# Fitting a minibinder to a RES domain

A histidine stands out at this site on a bacterial RES domain-containing protein: both its side chain and its backbone hydrogen-bond to the starting design, a 65-residue minibinder.

Target sequence: MRVWRICRKPYVDIALDGIGGMYTSGRWHIKGHPIVYTATSAALAALEVLVHVDPLTAPTDLRLLAIEIPDDLTTEVLEPVTLPEDWHSVPAPASLQALGSSWLTSGRTAALNVPSAVITVERNFLLNPRHPEAQKIRIISDEAFTFDTRLL

Starting binder: MPFSEEFYDEKEEQFEEKFERQGPEGAERFRKLSKEKKRKLQDIYFMQLSGDGEFDAEELLEAVE

Every structure and binding change here is a computer prediction, not a laboratory observation. Each candidate makes substitutions in the working design, the best binder so far, and is compared with it.

## The contact faces of the helices

Binder Met47, in helix 3, rests against target Tyr11 and Gly20, and Ala63, in helix 4, against target Tyr23. Does Met47Trp with Ala63Pro gain or lose affinity?

Prediction: It loses affinity. No reliable pose emerges. Proline may disrupt the helix, or tryptophan may be too bulky.

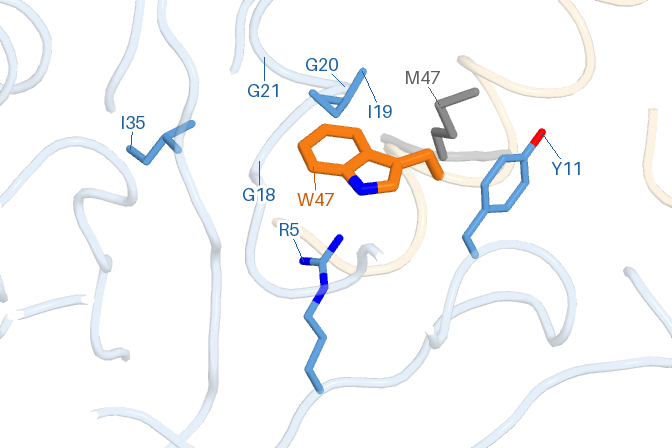
Met47Trp near target Tyr11, Ile19 and Gly20, with the old side chain gray, the new one orange and target residues blue. Each close-up shows one of several predicted models, with close polar atoms joined by dashes; the text counts only contacts that most of the models share.

In helix 4, binder Glu59 hydrogen-bonds to target Ser25 and touches Thr24 and Lys31, while binder Leu60 grazes that threonine. Do Glu59Tyr and Leu60Ala improve, impair or maintain binding?

Prediction: They likely impair it greatly. The binder's placement is uncertain, though losing glutamate's hydrogen bonds could contribute.

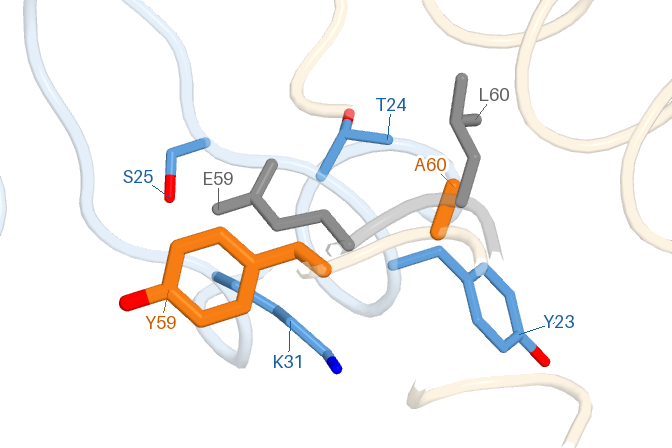
Glu59Tyr and Leu60Ala beside target Thr24, Ser25 and Lys31.

Binder Lys11, in helix 1, hydrogen-bonds to target Leu56's backbone and touches Thr57. Binder loop residue Asp52 bonds to target Arg27 and His52 but lies near the similarly charged Glu48. Does binding survive Lys11Arg and Asp52Tyr intact?

Prediction: Yes, about unchanged, and neither is kept. Arginine finds no stable partner, while tyrosine meets target Tyr37 and Glu48. New packing and reduced repulsion may offset the lost salt bridge to target Arg27.

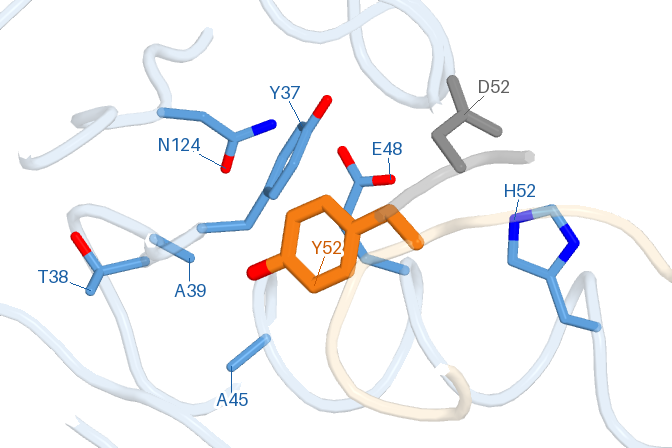
Asp52Tyr among target Tyr37, Glu48 and His52.

Lys11Arg, again replacing the lysine beside target Leu56 and Thr57, now accompanies Leu60Gly, at the edge of target Thr24. Does affinity rise or fall?

Prediction: It falls, with no dependable pose. Glycine may loosen helix 4, although its effect is not isolated.

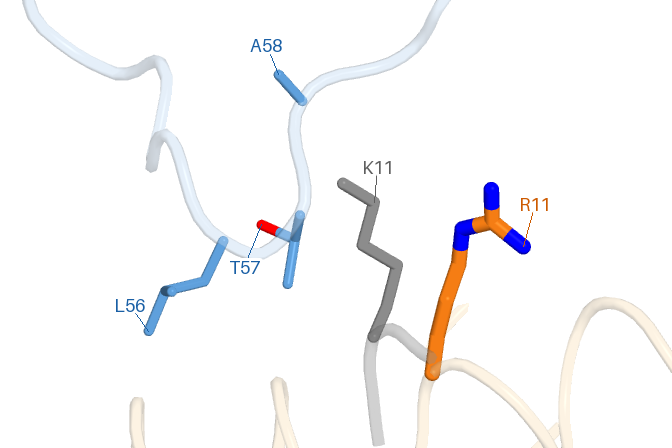
Lys11Arg near target Leu56, Thr57 and Ala58.

Binder Leu49, in helix 3, nestles against target Val49 and Pro59, and binder Glu59 bonds to target Ser25. Would Leu49Phe with Glu59Ser improve, impair or maintain binding?

Prediction: The pair likely impairs it. The model cannot place this candidate reliably. Phenylalanine might crowd its neighbors, or serine might be too short to replace glutamate.

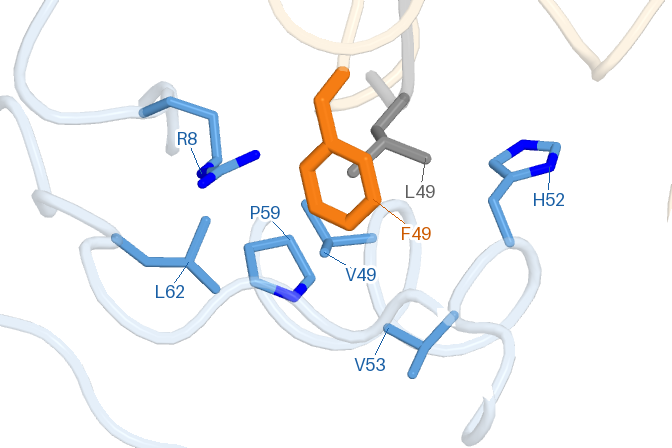
Leu49Phe near target Val49, His52 and Pro59.

## Helix 3 and its surroundings

Binder Gly51 ends helix 3 and shares a backbone hydrogen bond with target Arg27. Does binding survive Gly51Asp?

Prediction: Yes, and it improves greatly, so Gly51Asp enters the working design. Aspartate forms a salt bridge with target Arg5 and touches Tyr37, while binder Asp52 takes over the backbone bond. Pairing opposite charges probably explains the gain.

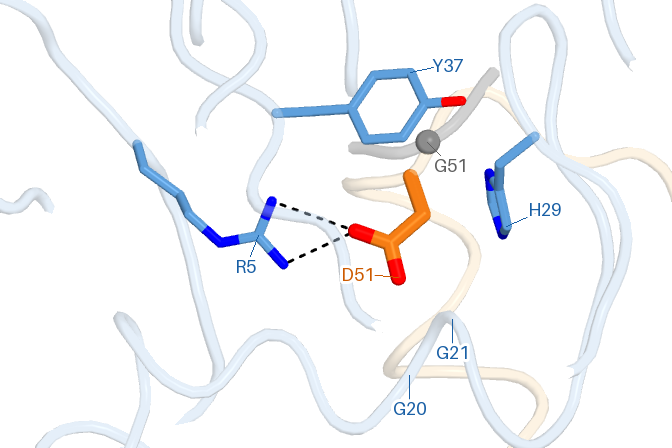
Gly51Asp beside target Arg5 and Tyr37.

Binder Lys11 contacts target Leu56 and Thr57, and binder Ala63 meets target Tyr23. Do Lys11Met and Ala63Met raise or lower affinity?

Prediction: They lower it sharply. Binder Met11 loses the bond to target Leu56, Met63 additionally reaches target Lys31, and binder Asp43 loses its salt bridge to target Arg8. Lost polar contacts or added bulk could be responsible.

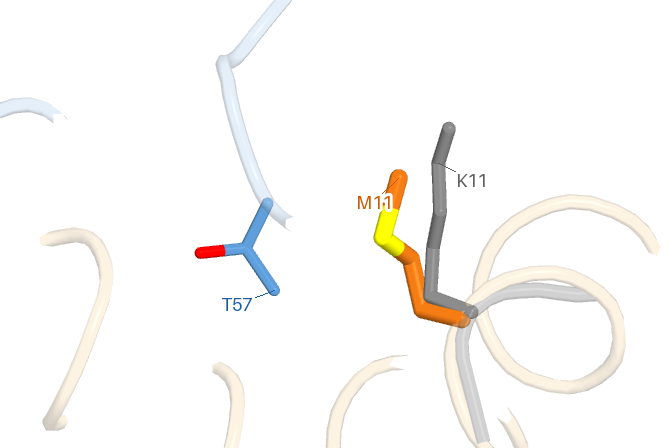
Lys11Met near target Thr57, with the old binder overlaid on the new pose.

Binder Pro2, in the opening loop, skims target Arg8 and Pro10, while binder Met47 covers target Tyr11, Ile19 and Gly20. Do Pro2Ala and Met47Ile improve, impair or maintain binding?

Prediction: They likely maintain it, and are not retained. Alanine touches target Pro10 and isoleucine keeps only target Tyr11, suggesting that methionine's longer reach is dispensable.

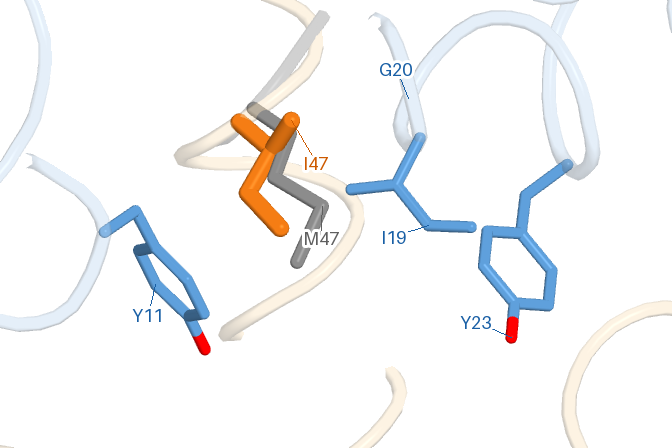
Met47Ile near target Tyr11, Ile19 and Gly20.

The backbone of binder Gly53, in the loop after helix 3, hydrogen-bonds to target His52. Does binding withstand Gly53Ala?

Prediction: No, it weakens. That bond persists, but binder Glu54 loses its own to the same histidine. The loop may need glycine's flexibility.

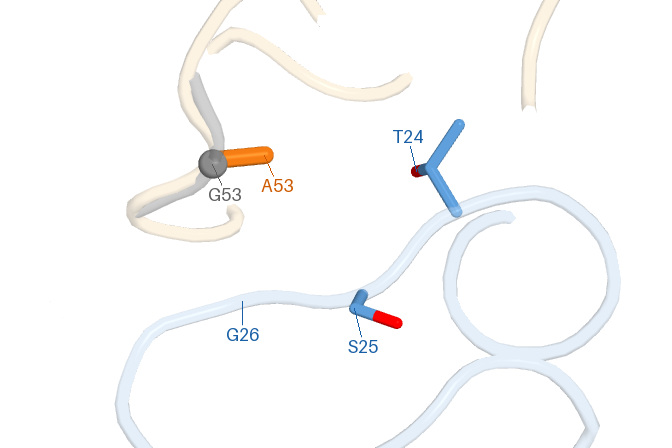
Gly53Ala near target Thr24, Ser25 and Gly26.

In helix 3, binder Ser50 hydrogen-bonds to target Arg5 and Ile6, and binder Asp51 pairs with that arginine. Does Ser50Trp with Asp51Thr gain or lose affinity?

Prediction: It loses a great deal. Tryptophan reaches target Tyr37, Thr38, Ala39, Glu48 and Asn124, but the salt bridge and serine's bonds disappear. Broad packing apparently cannot replace these polar anchors.

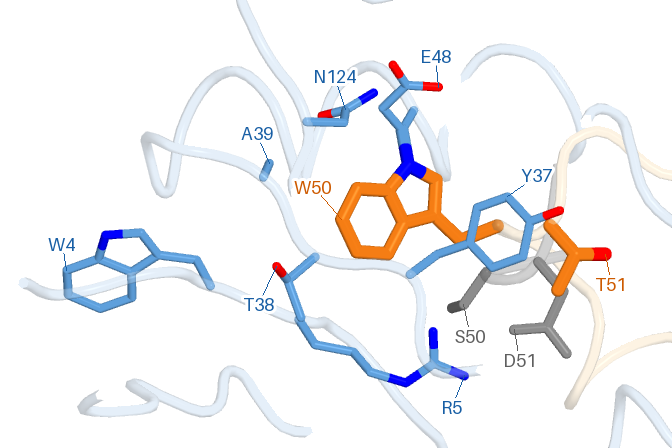
Ser50Trp and Asp51Thr among target Arg5, Tyr37, Glu48 and Asn124.

Binder Phe46, in helix 3, lies against target Arg8 and Pro59. Binder Asp52 still pairs with target Arg27, near Glu48. Do Phe46Tyr and Asp52Trp improve, impair or maintain binding?

Prediction: They likely improve it, and both join the working design. Tyrosine adds contact with target Tyr11 and a hydrogen bond to the backbone of Thr57. Tryptophan spreads across target Tyr37, Thr38, Ala39, Glu48, Val49 and Asn124, with binder Ser50 and Asp51 still in place. Extra packing, relieved repulsion and the new bond may all contribute.

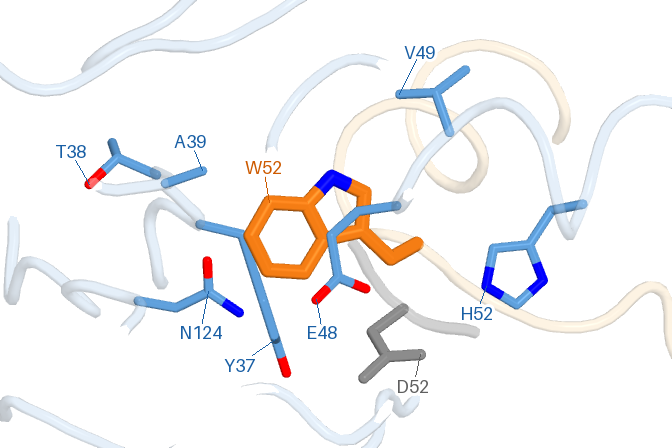
Asp52Trp among target Tyr37, Glu48, Val49 and Asn124.

## Helix 1 and the loops

Binder Gln14, in helix 1, leans on target Leu56. Does binding survive Gln14Leu intact?

Prediction: Yes, essentially unchanged, and the working design keeps glutamine. Leucine touches the same residue, so a more hydrophobic side chain seems to add little here.

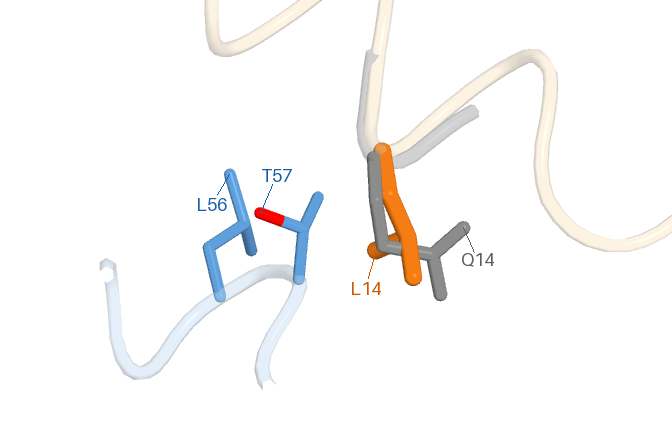
Gln14Leu beside target Leu56 and Thr57.

Binder Phe3, in the opening loop, now just brushes target Tyr11, while binder Trp52 covers the patch around target Tyr37. Do Phe3Leu and Trp52Ile raise or lower affinity?

Prediction: They lower it greatly. The binder shifts, leucine meets target Arg8 and Asp61, and isoleucine keeps only a backbone bond to target His52. Losing the broad ring is a plausible cause.

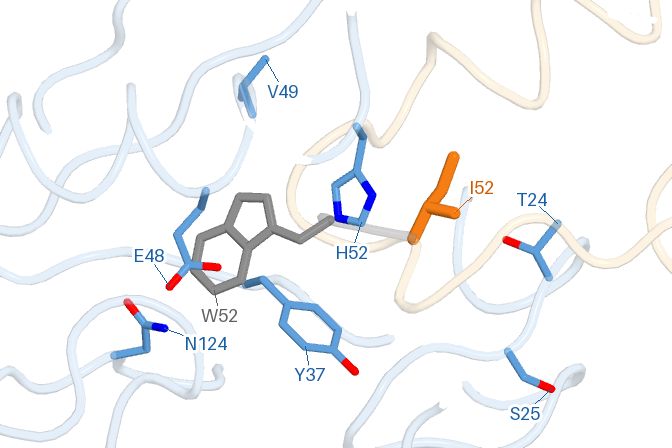
Trp52Ile near target Tyr37, Glu48 and His52.

Phe3Met alone replaces the same light contact with target Tyr11. Is binding improved, impaired or maintained?

Prediction: It is likely maintained, and phenylalanine stays. Methionine touches target Arg8, Pro10 and Tyr11, but this peripheral packing appears to matter little.

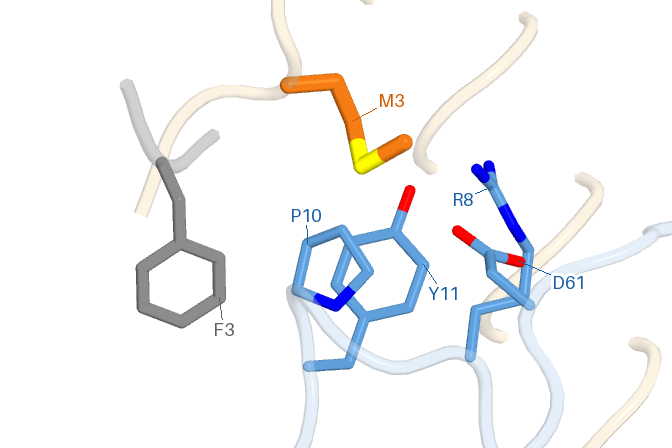
Phe3Met near target Arg8, Pro10 and Tyr11, with the old binder overlaid on the new pose.

Binder Asp51 pairs with target Arg5, and binder Trp52 lies across target Tyr37 and Glu48. Does binding hold up when Asp51Gly and Trp52Asp restore the starting residues?

Prediction: No, it weakens severely. The binder moves, and its Asp52 regains target Arg27 but again sits near Glu48's negative charge. Losing both the target Arg5 salt bridge and the ring's packing probably explains the drop.

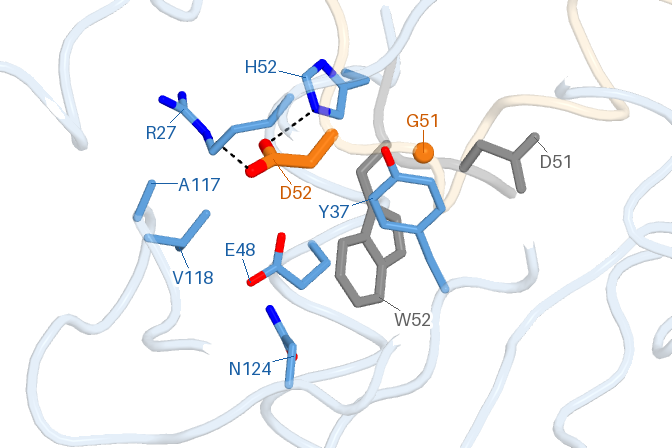
Asp51Gly and Trp52Asp near target Arg27, Tyr37 and Glu48.

Binder Arg21, in helix 1, forms a salt bridge with target Asp54 and touches Leu56. Binder loop residue Glu54 hydrogen-bonds to target His52. Does Arg21Phe with Glu54His gain or lose affinity?

Prediction: It loses affinity. The new histidine preserves the hydrogen bond and adds target Val90, but phenylalanine makes no lasting contact, so the missing salt bridge is the likelier cause.

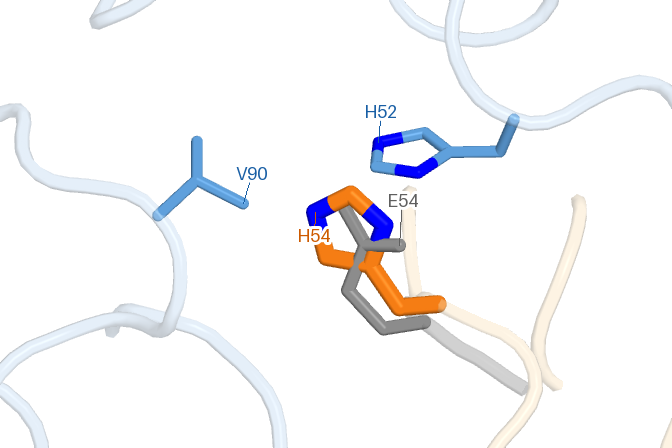
Glu54His beside target His52 and Val90.

Binder Pro2 now has no consistent partner, while Lys18, in helix 1, forms a salt bridge with target Asp54 and touches Thr57. Do Pro2Tyr and Lys18Leu improve, impair or maintain binding?

Prediction: They likely improve it, and both are kept. Tyrosine settles against target Pro10, Tyr11 and Ile14, while leucine touches target Asp54 without pairing charges. The new hydrophobic packing may outweigh the lost salt bridge, though neither substitution is tested alone.

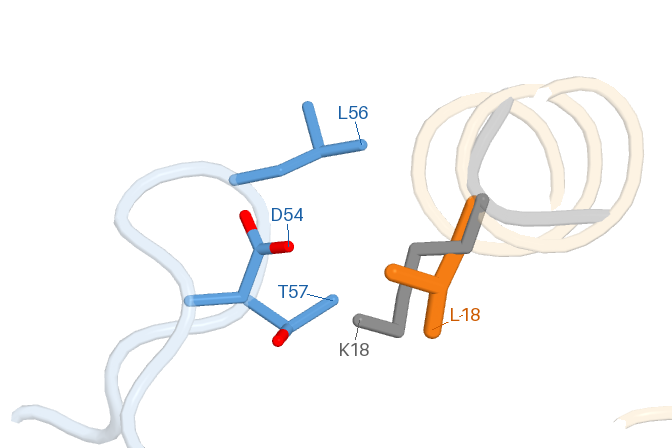
Lys18Leu near target Asp54, Leu56 and Thr57.

## The whole interface

The best design carries Pro2Tyr, Lys18Leu, Phe46Tyr, Gly51Asp and Asp52Trp. Its interface is modelled with confidence, and it is predicted to bind far better than the start.

Final binder: MYFSEEFYDEKEEQFEELFERQGPEGAERFRKLSKEKKRKLQDIYYMQLSDWGEFDAEELLEAVE

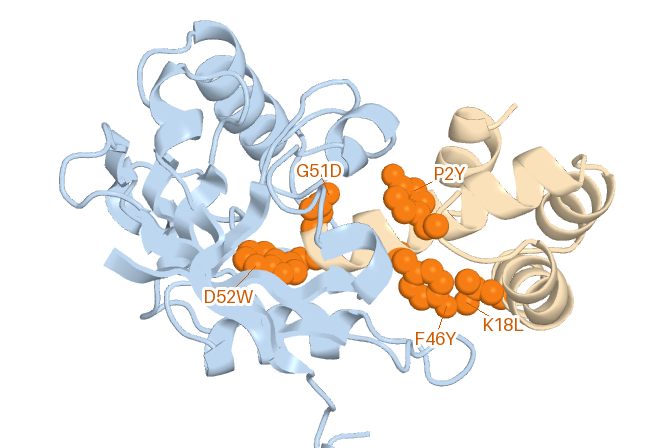
The final complex, with the target pale blue, the binder pale orange and side chains that differ from the start as orange spheres.

The predictions favor an interface centered on binder helix 3 and the following loop. The clearest preference is aspartate at binder position 51, facing target Arg5. Around it, they favor serine at 50, a broad tryptophan ring at 52 and flexible glycine at 53, with backbone bonds from the last two to target His52.

Evidence from paired substitutions also supports tyrosines at binder positions 2 and 46, leucines at 18 and 49, Arg21 opposite target Asp54, and Glu59 beside target Ser25. Binder positions 3 and 14 tolerate some change, as does 47 with isoleucine.

The predictions discourage trading the polar anchors at binder positions 50 and 51 for bulk, or shrinking the residue at 52. More tentatively, they disfavor enlarging binder Ala63 or placing proline or glycine in helix 4.